# Nanobody design against an L,D-transpeptidase catalytic domain

A loop histidine sits at this site between a proline and a tyrosine, with a hydrophobic patch and lysine-bearing loops nearby. The target is an L,D-transpeptidase (L,D-TPase) catalytic domain-containing protein, and the binder is a nanobody. All structures and outcomes here are computed predictions, untested by experiment.

Target sequence: MPQRRIVIHPSRRLLELYEGNQRIRHYPIAVGKSLTPTPPGSYSIATKTMYPGGVFGSRWMGLSIPHYGIHGTNNPSSIGQAVSKGCIRMHNHHVEELFLLVEIGISVTIL

Starting nanobody: EVQLVESGGGLVQAGGSLRLSCVASGITDRLLLMAWYRQPPGNERDWVATISFDDTYYADSVKGRFTVSRDNAKNTLYLQMNSLEPEDTATYYCWDPWRNIWGQGTLVTVSS

Computed backbone of the complex, before any changes:
Amino acid sequence: MPQRRIVIHPSRRLLELYEGNQRIRHYPIAVGKSLTPTPPGSYSIATKTMYPGGVFGSRWMGLSIPHYGIHGTNNPSSIGQAVSKGCIRMHNHHVEELFLLVEIGISVTIL
Amino acid sequence: EVQLVESGGGLVQAGGSLRLSCVASGITDRLLLMAWYRQPPGNERDWVATISFDDTYYADSVKGRFTVSRDNAKNTLYLQMNSLEPEDTATYYCWDPWRNIWGQGTLVTVSS
Repeated sequence: MPQRRIVIHPSRRLLELYEGNQRIRHYPIAVGKSLTPTPPGSYSIATKTMYPGGVFGSRWMGLSIPHYGIHGTNNPSSIGQAVSKGCIRMHNHHVEELFLLVEIGISVTIL
Repeated sequence: EVQLVESGGGLVQAGGSLRLSCVASGITDRLLLMAWYRQPPGNERDWVATISFDDTYYADSVKGRFTVSRDNAKNTLYLQMNSLEPEDTATYYCWDPWRNIWGQGTLVTVSS
């Protein structure tokens, strides 16, 4: 089974999910502000939590860099904006789908 | 081993104030992303407040009355609760999202 991997393009406000060489999903995201960017690098999904609520929305997926994660939102108007201190925000229905498609340990590249 | 311990709960009259603390032990990094939740008696756990680096976020029901803050020298997260109402009665928990660990909770009871 080809390995799945996430590629995040902060400048494009875009998260892509690949399986092998095929992009199988793509989603709009909110990213970090220009002075507090989402740190570029190679990471992995380290933790997963369902239904955290509040600012985190319906799902939380922690990255292998401390205090950063991919999560839902209680402010959907922020999606597509550079507004966070580096966390990746998604519409709740998008992160719910992604949560089902990825496991702890999969690669997350932030460009 | 990382542990979170809440304290500062108690019985208070409506209109009163309390400051809750969440002390983190076993942590060598800063407490950059932390949150407060509460569980009213017989109900589900609700989000209260989040501190993310130097940004703060609040549930609508507590905005303007509660303030979340952090003292990294003491590895402590705070929740200042002012103008308390009976509806604020709950067990309050802190959460470290990145580590996915919760404290054991501290009970706040607000009498009318």

Numbering is sequential along each chain, without antibody conventions. In the starting model, the nanobody's CDR1 lies against target His67, CDR2 reaches Val55 and Lys85, and CDR3 covers Thr49 and Trp60. Each step edits the nanobody and is compared with the baseline, the best design so far.

Step 1. The edit is tryptophan 98 to alanine, in CDR3. The tryptophan packs against target Ile65, Pro66 and His67 and hydrogen-bonds with Thr47 and the Leu63 backbone. The variant is predicted to be a much stronger binder and becomes the baseline. Ala98 touches only Pro66, and binder Pro97 leaves target Phe56. Lost contacts do not explain the gain, though the bulky ring may have kept the loop from seating comfortably.

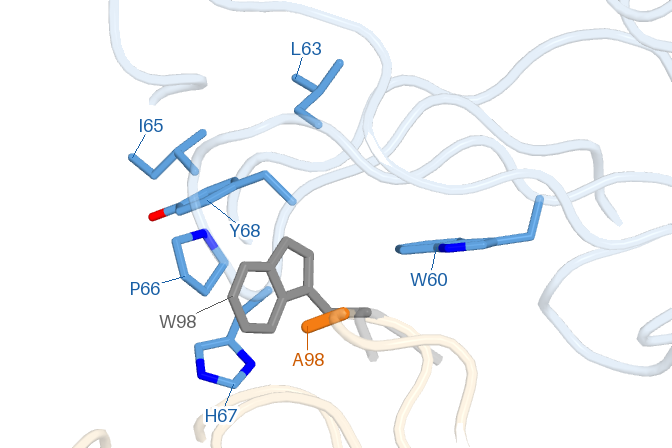
Tryptophan 98 to alanine, with the old side chain gray, the new one orange and target residues blue, including Ile65, Pro66 and His67. The close-ups each come from a single predicted structure, whose polar contacts are dashed; the text counts only contacts that most of the models share.

Step 2. The edit is serine 52 to aspartate, in CDR2, where the serine only grazes target Lys85. Predicted engagement with the target intensifies, and the edit joins the baseline. Asp52 rests against Lys85 and binder Asp54 gains a salt bridge to it, while binder Phe53 leaves target Tyr68. Extra negative charge probably suits the lysine, although the salt bridge comes from a neighbor.

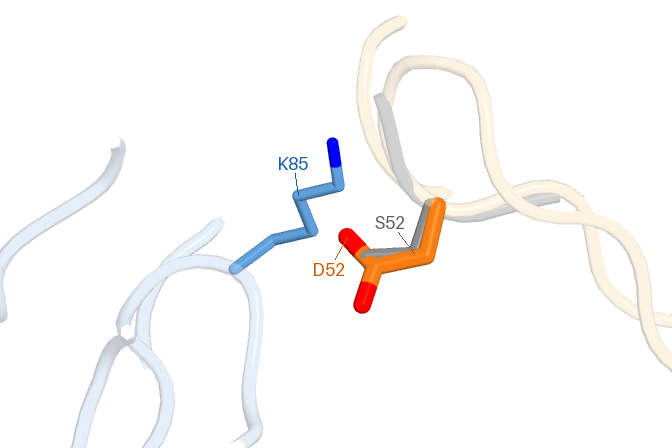
Serine 52 to aspartate, beside target Lys85.

Step 3. The edit is leucine 33 to histidine, in CDR1. The leucine packs against target Phe56, Trp60 and His67, and has a backbone hydrogen bond with His67. Following this edit, the target is predicted to be bound far worse, so the baseline stands. The variant has no reliable modelled placement. A polar ring likely fits poorly among aromatic side chains that accommodate leucine.

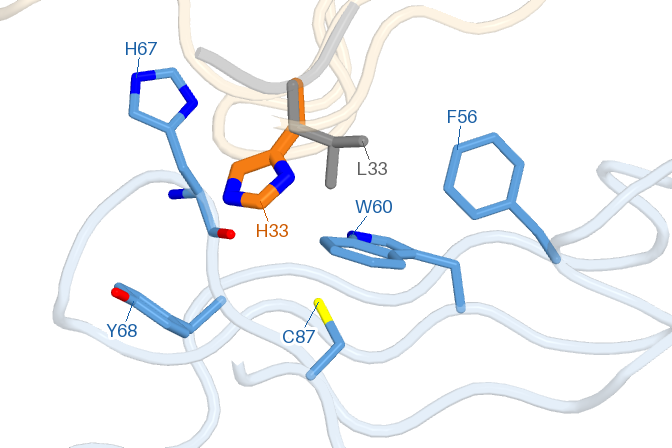
Leucine 33 to histidine, with the variant laid onto the earlier pose near target Phe56, Trp60 and His67.

Step 4. The edit is aspartate 29 to arginine, in CDR1, replacing a side chain that hydrogen-bonds to target His67. This counts as a downgrade to predicted binding and is dropped. Arg29 lies against target Pro66 instead. That packing probably fails to replace a short hydrogen-bond acceptor beside the histidine.

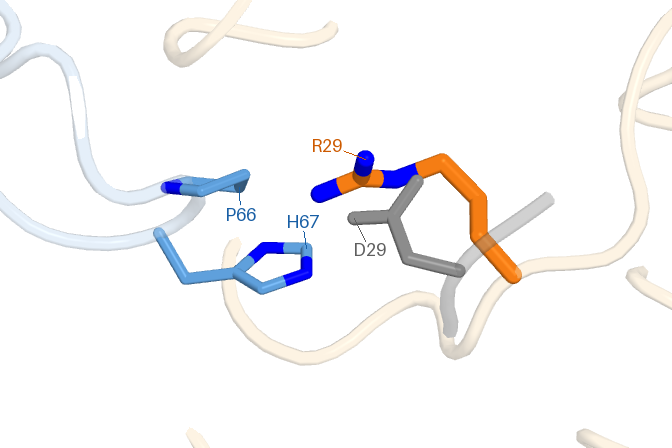
Aspartate 29 to arginine, near target Pro66 and His67.

Step 5. The edits are arginine 30 to tryptophan, leucine 33 to valine and threonine 50 to serine. Arg30 has a backbone hydrogen bond with target His67, Leu33 sits among the target's aromatic rings, and Thr50 contacts target Val55 and Phe56. In the model, this variant binds much worse and is discarded. Its position on the target is uncertain. Shortening residues 33 and 50 may leave the hydrophobic patch underfilled, but this step cannot separate the edits.

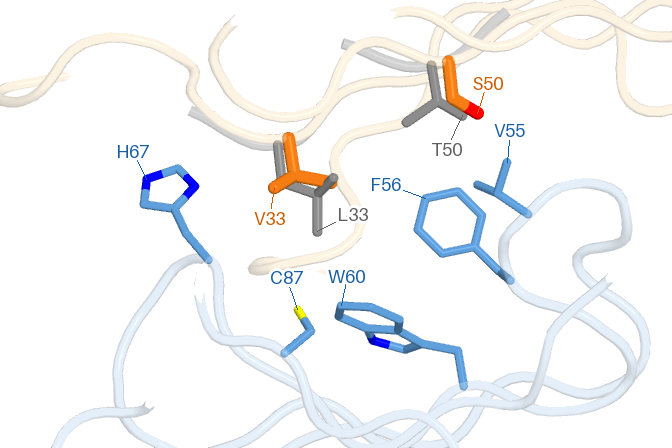
Leucine 33 to valine and threonine 50 to serine, with target Val55, Phe56, Trp60 and His67.

Step 6. The edits are leucine 32 to isoleucine, phenylalanine 53 to leucine and arginine 99 to lysine. Leu32 rests on target His67, Phe53 rests on Lys85, and Arg99 brushes Thr47 and His67. The variant is predicted to be a far weaker binder, leaving the baseline unchanged. Ile32 and Leu53 keep their partners, while Lys99 has no lasting contact. Binder Asp29 loses its hydrogen bond to His67 and Leu33 its packing there, suggesting that the edits together unsettle CDR1.

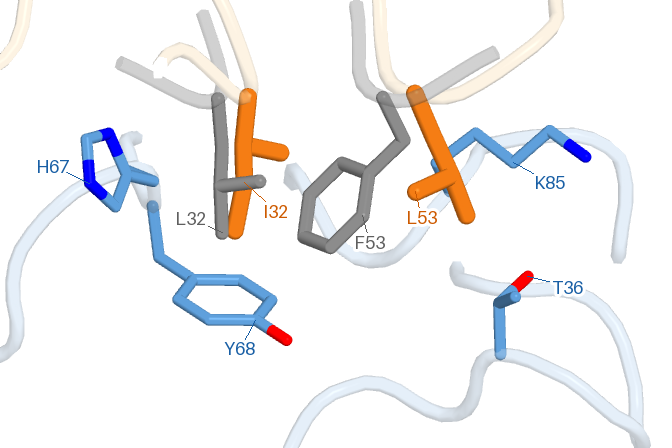
Phenylalanine 53 to leucine and leucine 32 to isoleucine, with target His67, Tyr68 and Lys85.

Step 7. The edit is phenylalanine 53 to tyrosine, adding a hydroxyl to the ring that lies against target Lys85. Modelled engagement fades sharply, and the edit is not kept. Tyr53 still touches Lys85, but binder Asp55 no longer does. The hydroxyl may shift CDR2, though the contacts explain little of so large a drop.

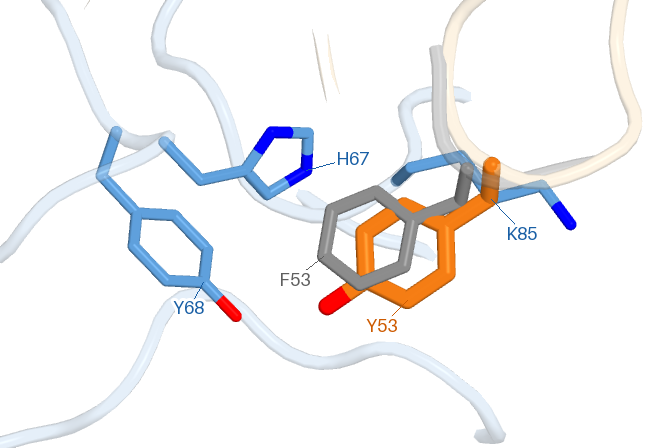
Phenylalanine 53 to tyrosine, near target His67, Tyr68 and Lys85.

Step 8. The edit is threonine 50 to serine, now alone, at the CDR2 position touching target Val55 and Phe56. With this edit, the target is expected to be bound far worse, and the baseline stays. Ser50 keeps Phe56 but loses Val55. Threonine's methyl group probably fills a small hydrophobic gap, and its removal could account for much of the loss in step 5.

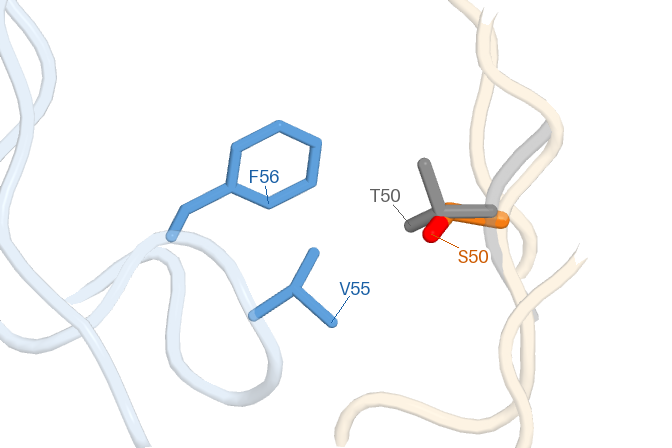
Threonine 50 to serine, against target Val55 and Phe56.

Step 9. The edit is phenylalanine 53 to isoleucine, again at the contact with target Lys85. This amounts to a large downgrade in predicted binding and is set aside. Ile53 still meets Lys85, and binder Pro97 regains target Phe56, but Asp29's hydrogen bond and Leu33's packing with target His67 disappear. The same losses accompany leucine in step 6, so residue 53 may influence how CDR1 sits.

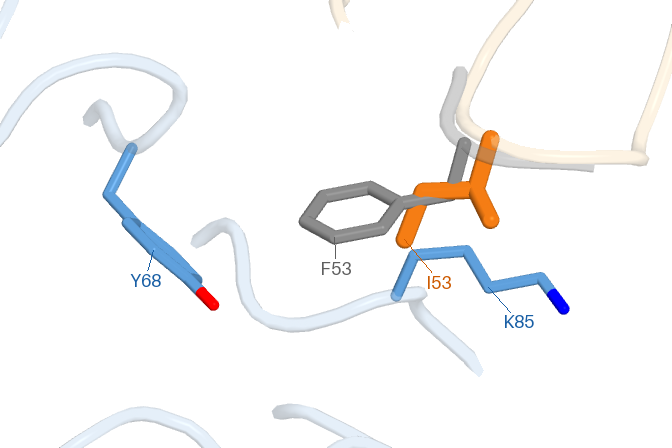
Phenylalanine 53 to isoleucine, beside target Tyr68 and Lys85.

Step 10. The edits are methionine 34 to valine, phenylalanine 53 to lysine and aspartate 55 to glutamate. Met34 has no persistent target contact, and the other two lie against target Lys85. By prediction, this variant binds about the same, so the baseline is retained. Val34 stays off the target. Lys53 hydrogen-bonds to the target's His67 backbone and packs against Tyr68, while Glu55 keeps Lys85 and forms a salt bridge with target Lys33. These gains may be offset by giving up the phenyl ring or the methionine.

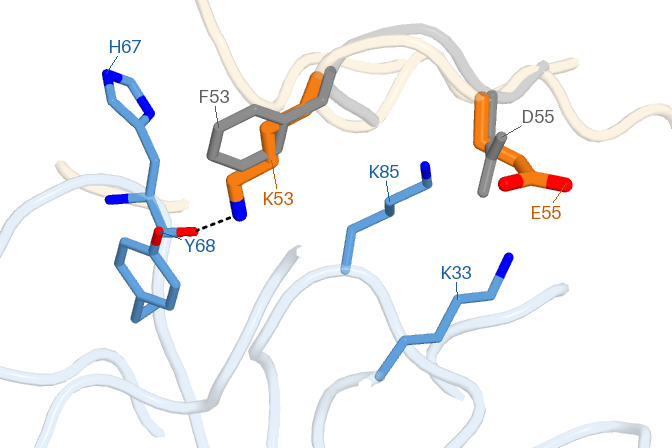
Phenylalanine 53 to lysine and aspartate 55 to glutamate, with target Lys33, His67, Tyr68 and Lys85.

Step 11. The edits are aspartate 29 to phenylalanine, leucine 32 to glycine and aspartate 52 to alanine. Asp29 hydrogen-bonds to target His67, Leu32 packs against it, and Asp52 touches target Lys85. The variant is computed to be a much weaker binder and goes no further. Phe29 and Ala52 make no stable contact, and Gly32 only skims His67. Loosening the hold on both target loops probably explains the drop, with each edit's share unknown.

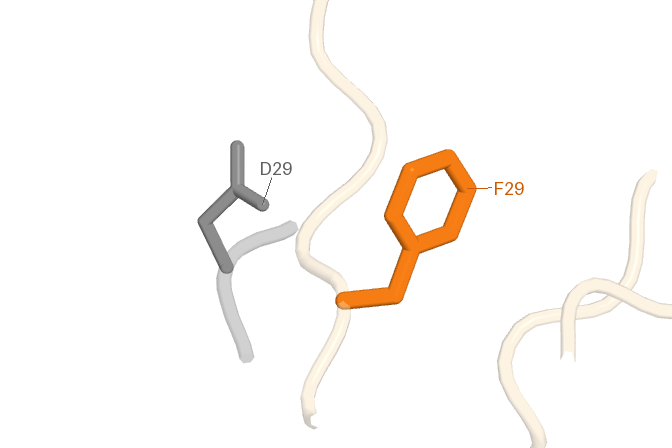
Aspartate 29 to phenylalanine, with the old binder laid onto the new pose and no target residue close enough to draw.

Step 12. The edit is tyrosine 57 to valine, in CDR2, where the ring lies against target Val55. Predicted engagement falls steeply, and tyrosine is retained. Val57 still touches Val55, so the contacts alone do not explain the result. A broad ring may cover the target's valine better than a short branched chain.

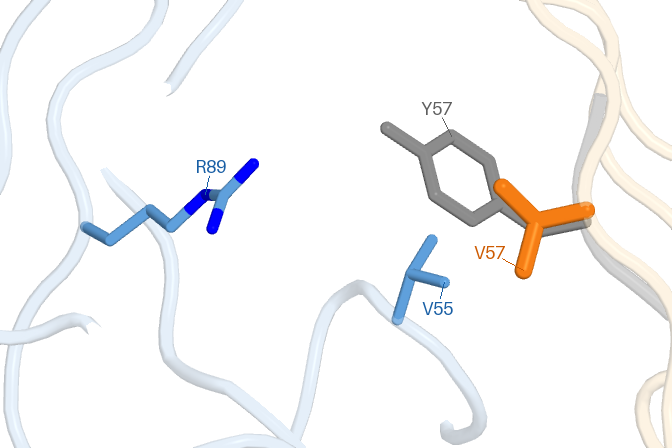
Tyrosine 57 to valine, near target Val55 and Arg89.

Step 13. The edit is leucine 32 to valine, shortening a side chain that rests on target His67. After this edit, the target is predicted to be bound worse, and the baseline holds. Val32 still reaches His67, but binder Leu33 stops packing there. As with isoleucine in step 6, branching next to the backbone may disturb the neighboring leucine.

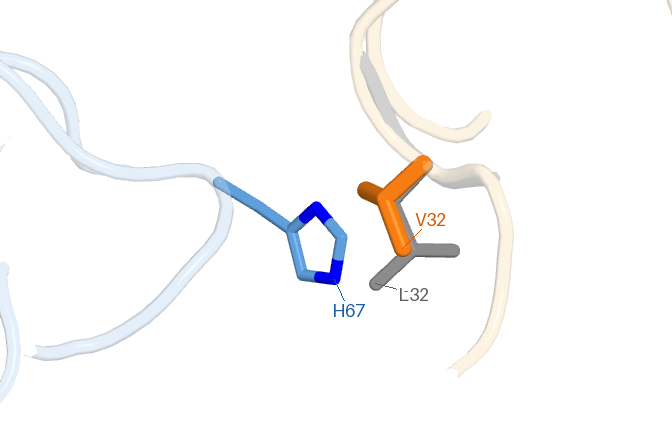
Leucine 32 to valine, beside target His67.

Step 14. The edits are arginine 30 to serine, phenylalanine 53 to lysine and aspartate 55 to glutamate. Arg30 has its backbone hydrogen bond with target His67, and Phe53 and Asp55 contact target Lys85. The set is an upgrade to predicted binding and becomes the baseline. Ser30 preserves the backbone bond, and Glu55 stays against Lys85. Lys53 hydrogen-bonds to the His67 backbone and packs against target Tyr68 and Lys85, plausibly linking the two loops. Compared with step 10, this variant has Ser30 and keeps Met34, and either could explain the better result.

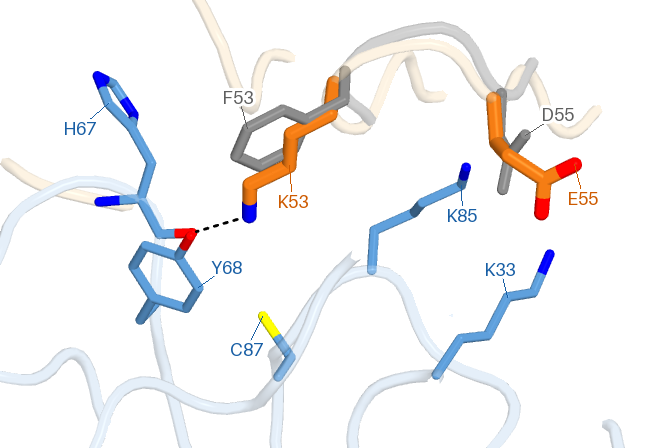
Phenylalanine 53 to lysine and aspartate 55 to glutamate, among target Lys33, His67, Tyr68, Lys85 and Cys87.

Step 15. The edit is leucine 32 to glycine, removing a side chain that packs against target His67. The model has this variant binding worse, so leucine stays. Gly32 makes a backbone hydrogen bond with His67 instead. That bond probably cannot repay the lost packing and the added loop flexibility.

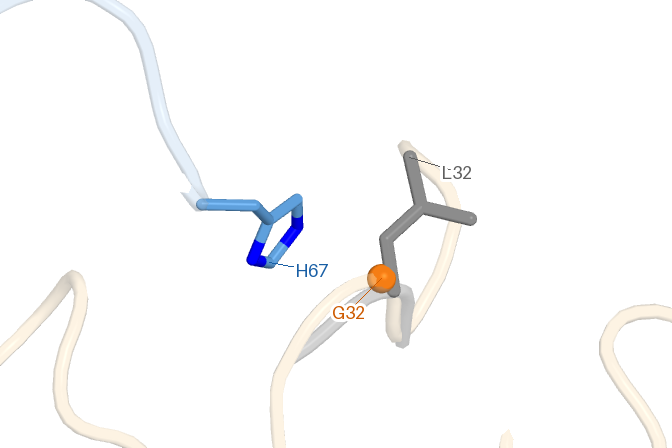
Leucine 32 to glycine, next to target His67.

Step 16. The edit is threonine 50 to phenylalanine, at the contact with target Val55 and Phe56. The variant is predicted to be a far weaker binder and is not carried forward. No dependable binding arrangement emerges. Together with step 8, this suggests a tight space that serine underfills and phenylalanine overcrowds.

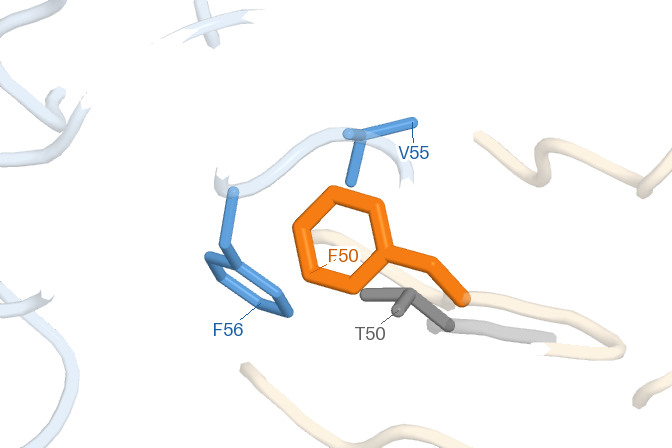
Threonine 50 to phenylalanine, with target Val55 and Phe56.

Step 17. The edits are serine 30 to alanine, leucine 32 to glycine and lysine 53 to glycine. All three original residues contact target His67, and Lys53 also touches Tyr68 and Lys85. Modelled engagement fades greatly, and the baseline remains. Ala30 has no regular contact, Gly32 hardly reaches His67, and Gly53 only brushes Lys85. The drop exceeds that from Gly32 alone, so the other edits probably add to the loss around the histidine.

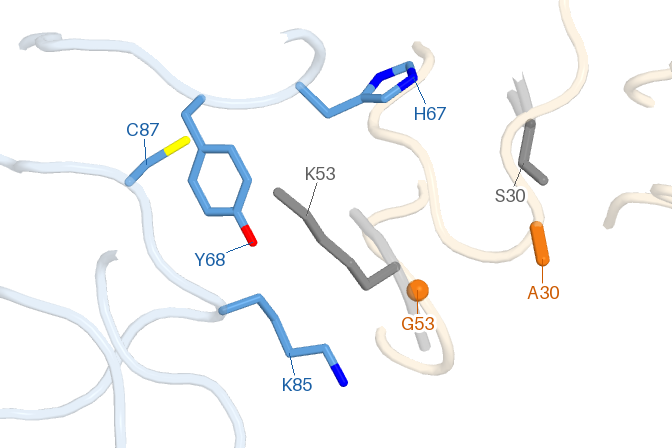
Lysine 53 to glycine and serine 30 to alanine, near target His67, Tyr68 and Lys85.

The best design overall comes from step 14 and carries Ser30, Asp52, Lys53, Glu55 and Ala98. It is predicted to bind far better than the starting nanobody, with a confidently modelled interface.

Final sequence: EVQLVESGGGLVQAGGSLRLSCVASGITDSLLLMAWYRQPPGNERDWVATIDKDETYYADSVKGRFTVSRDNAKNTLYLQMNSLEPEDTATYYCWDPARNIWGQGTLVTVSS

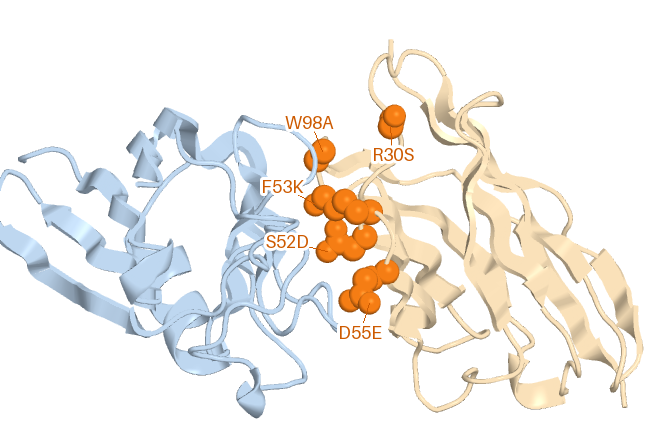
The final complex, with the target pale blue, the binder pale orange and the side chains that differ from the start as orange spheres.

The predictions favor a binder that surrounds target His67 and closely fits the patch of Val55, Phe56 and Trp60. On the nanobody, that means leucines at 32 and 33, a threonine-sized residue at 50 and a broad ring at 57. Aspartate is preferred to arginine at 29, although its hydrogen bond is absent from the final model. Binder Tyr37, Trp47, Trp95, Pro97 and Asn100 complete the interface along target Thr47 to Trp60, but no step varies them.

Near target Lys85, the predictions favor acidic residues at binder positions 52, 54 and 55. Lysine at 53 reaches the target's His67 backbone, though it is only tried alongside Glu55 and other edits. Position 98 does better with alanine than with tryptophan, despite fewer contacts. Edits to avoid are a polar ring at 33, a smaller or much larger residue at 50, valine or glycine at 32, tyrosine or isoleucine at 53, and valine at 57.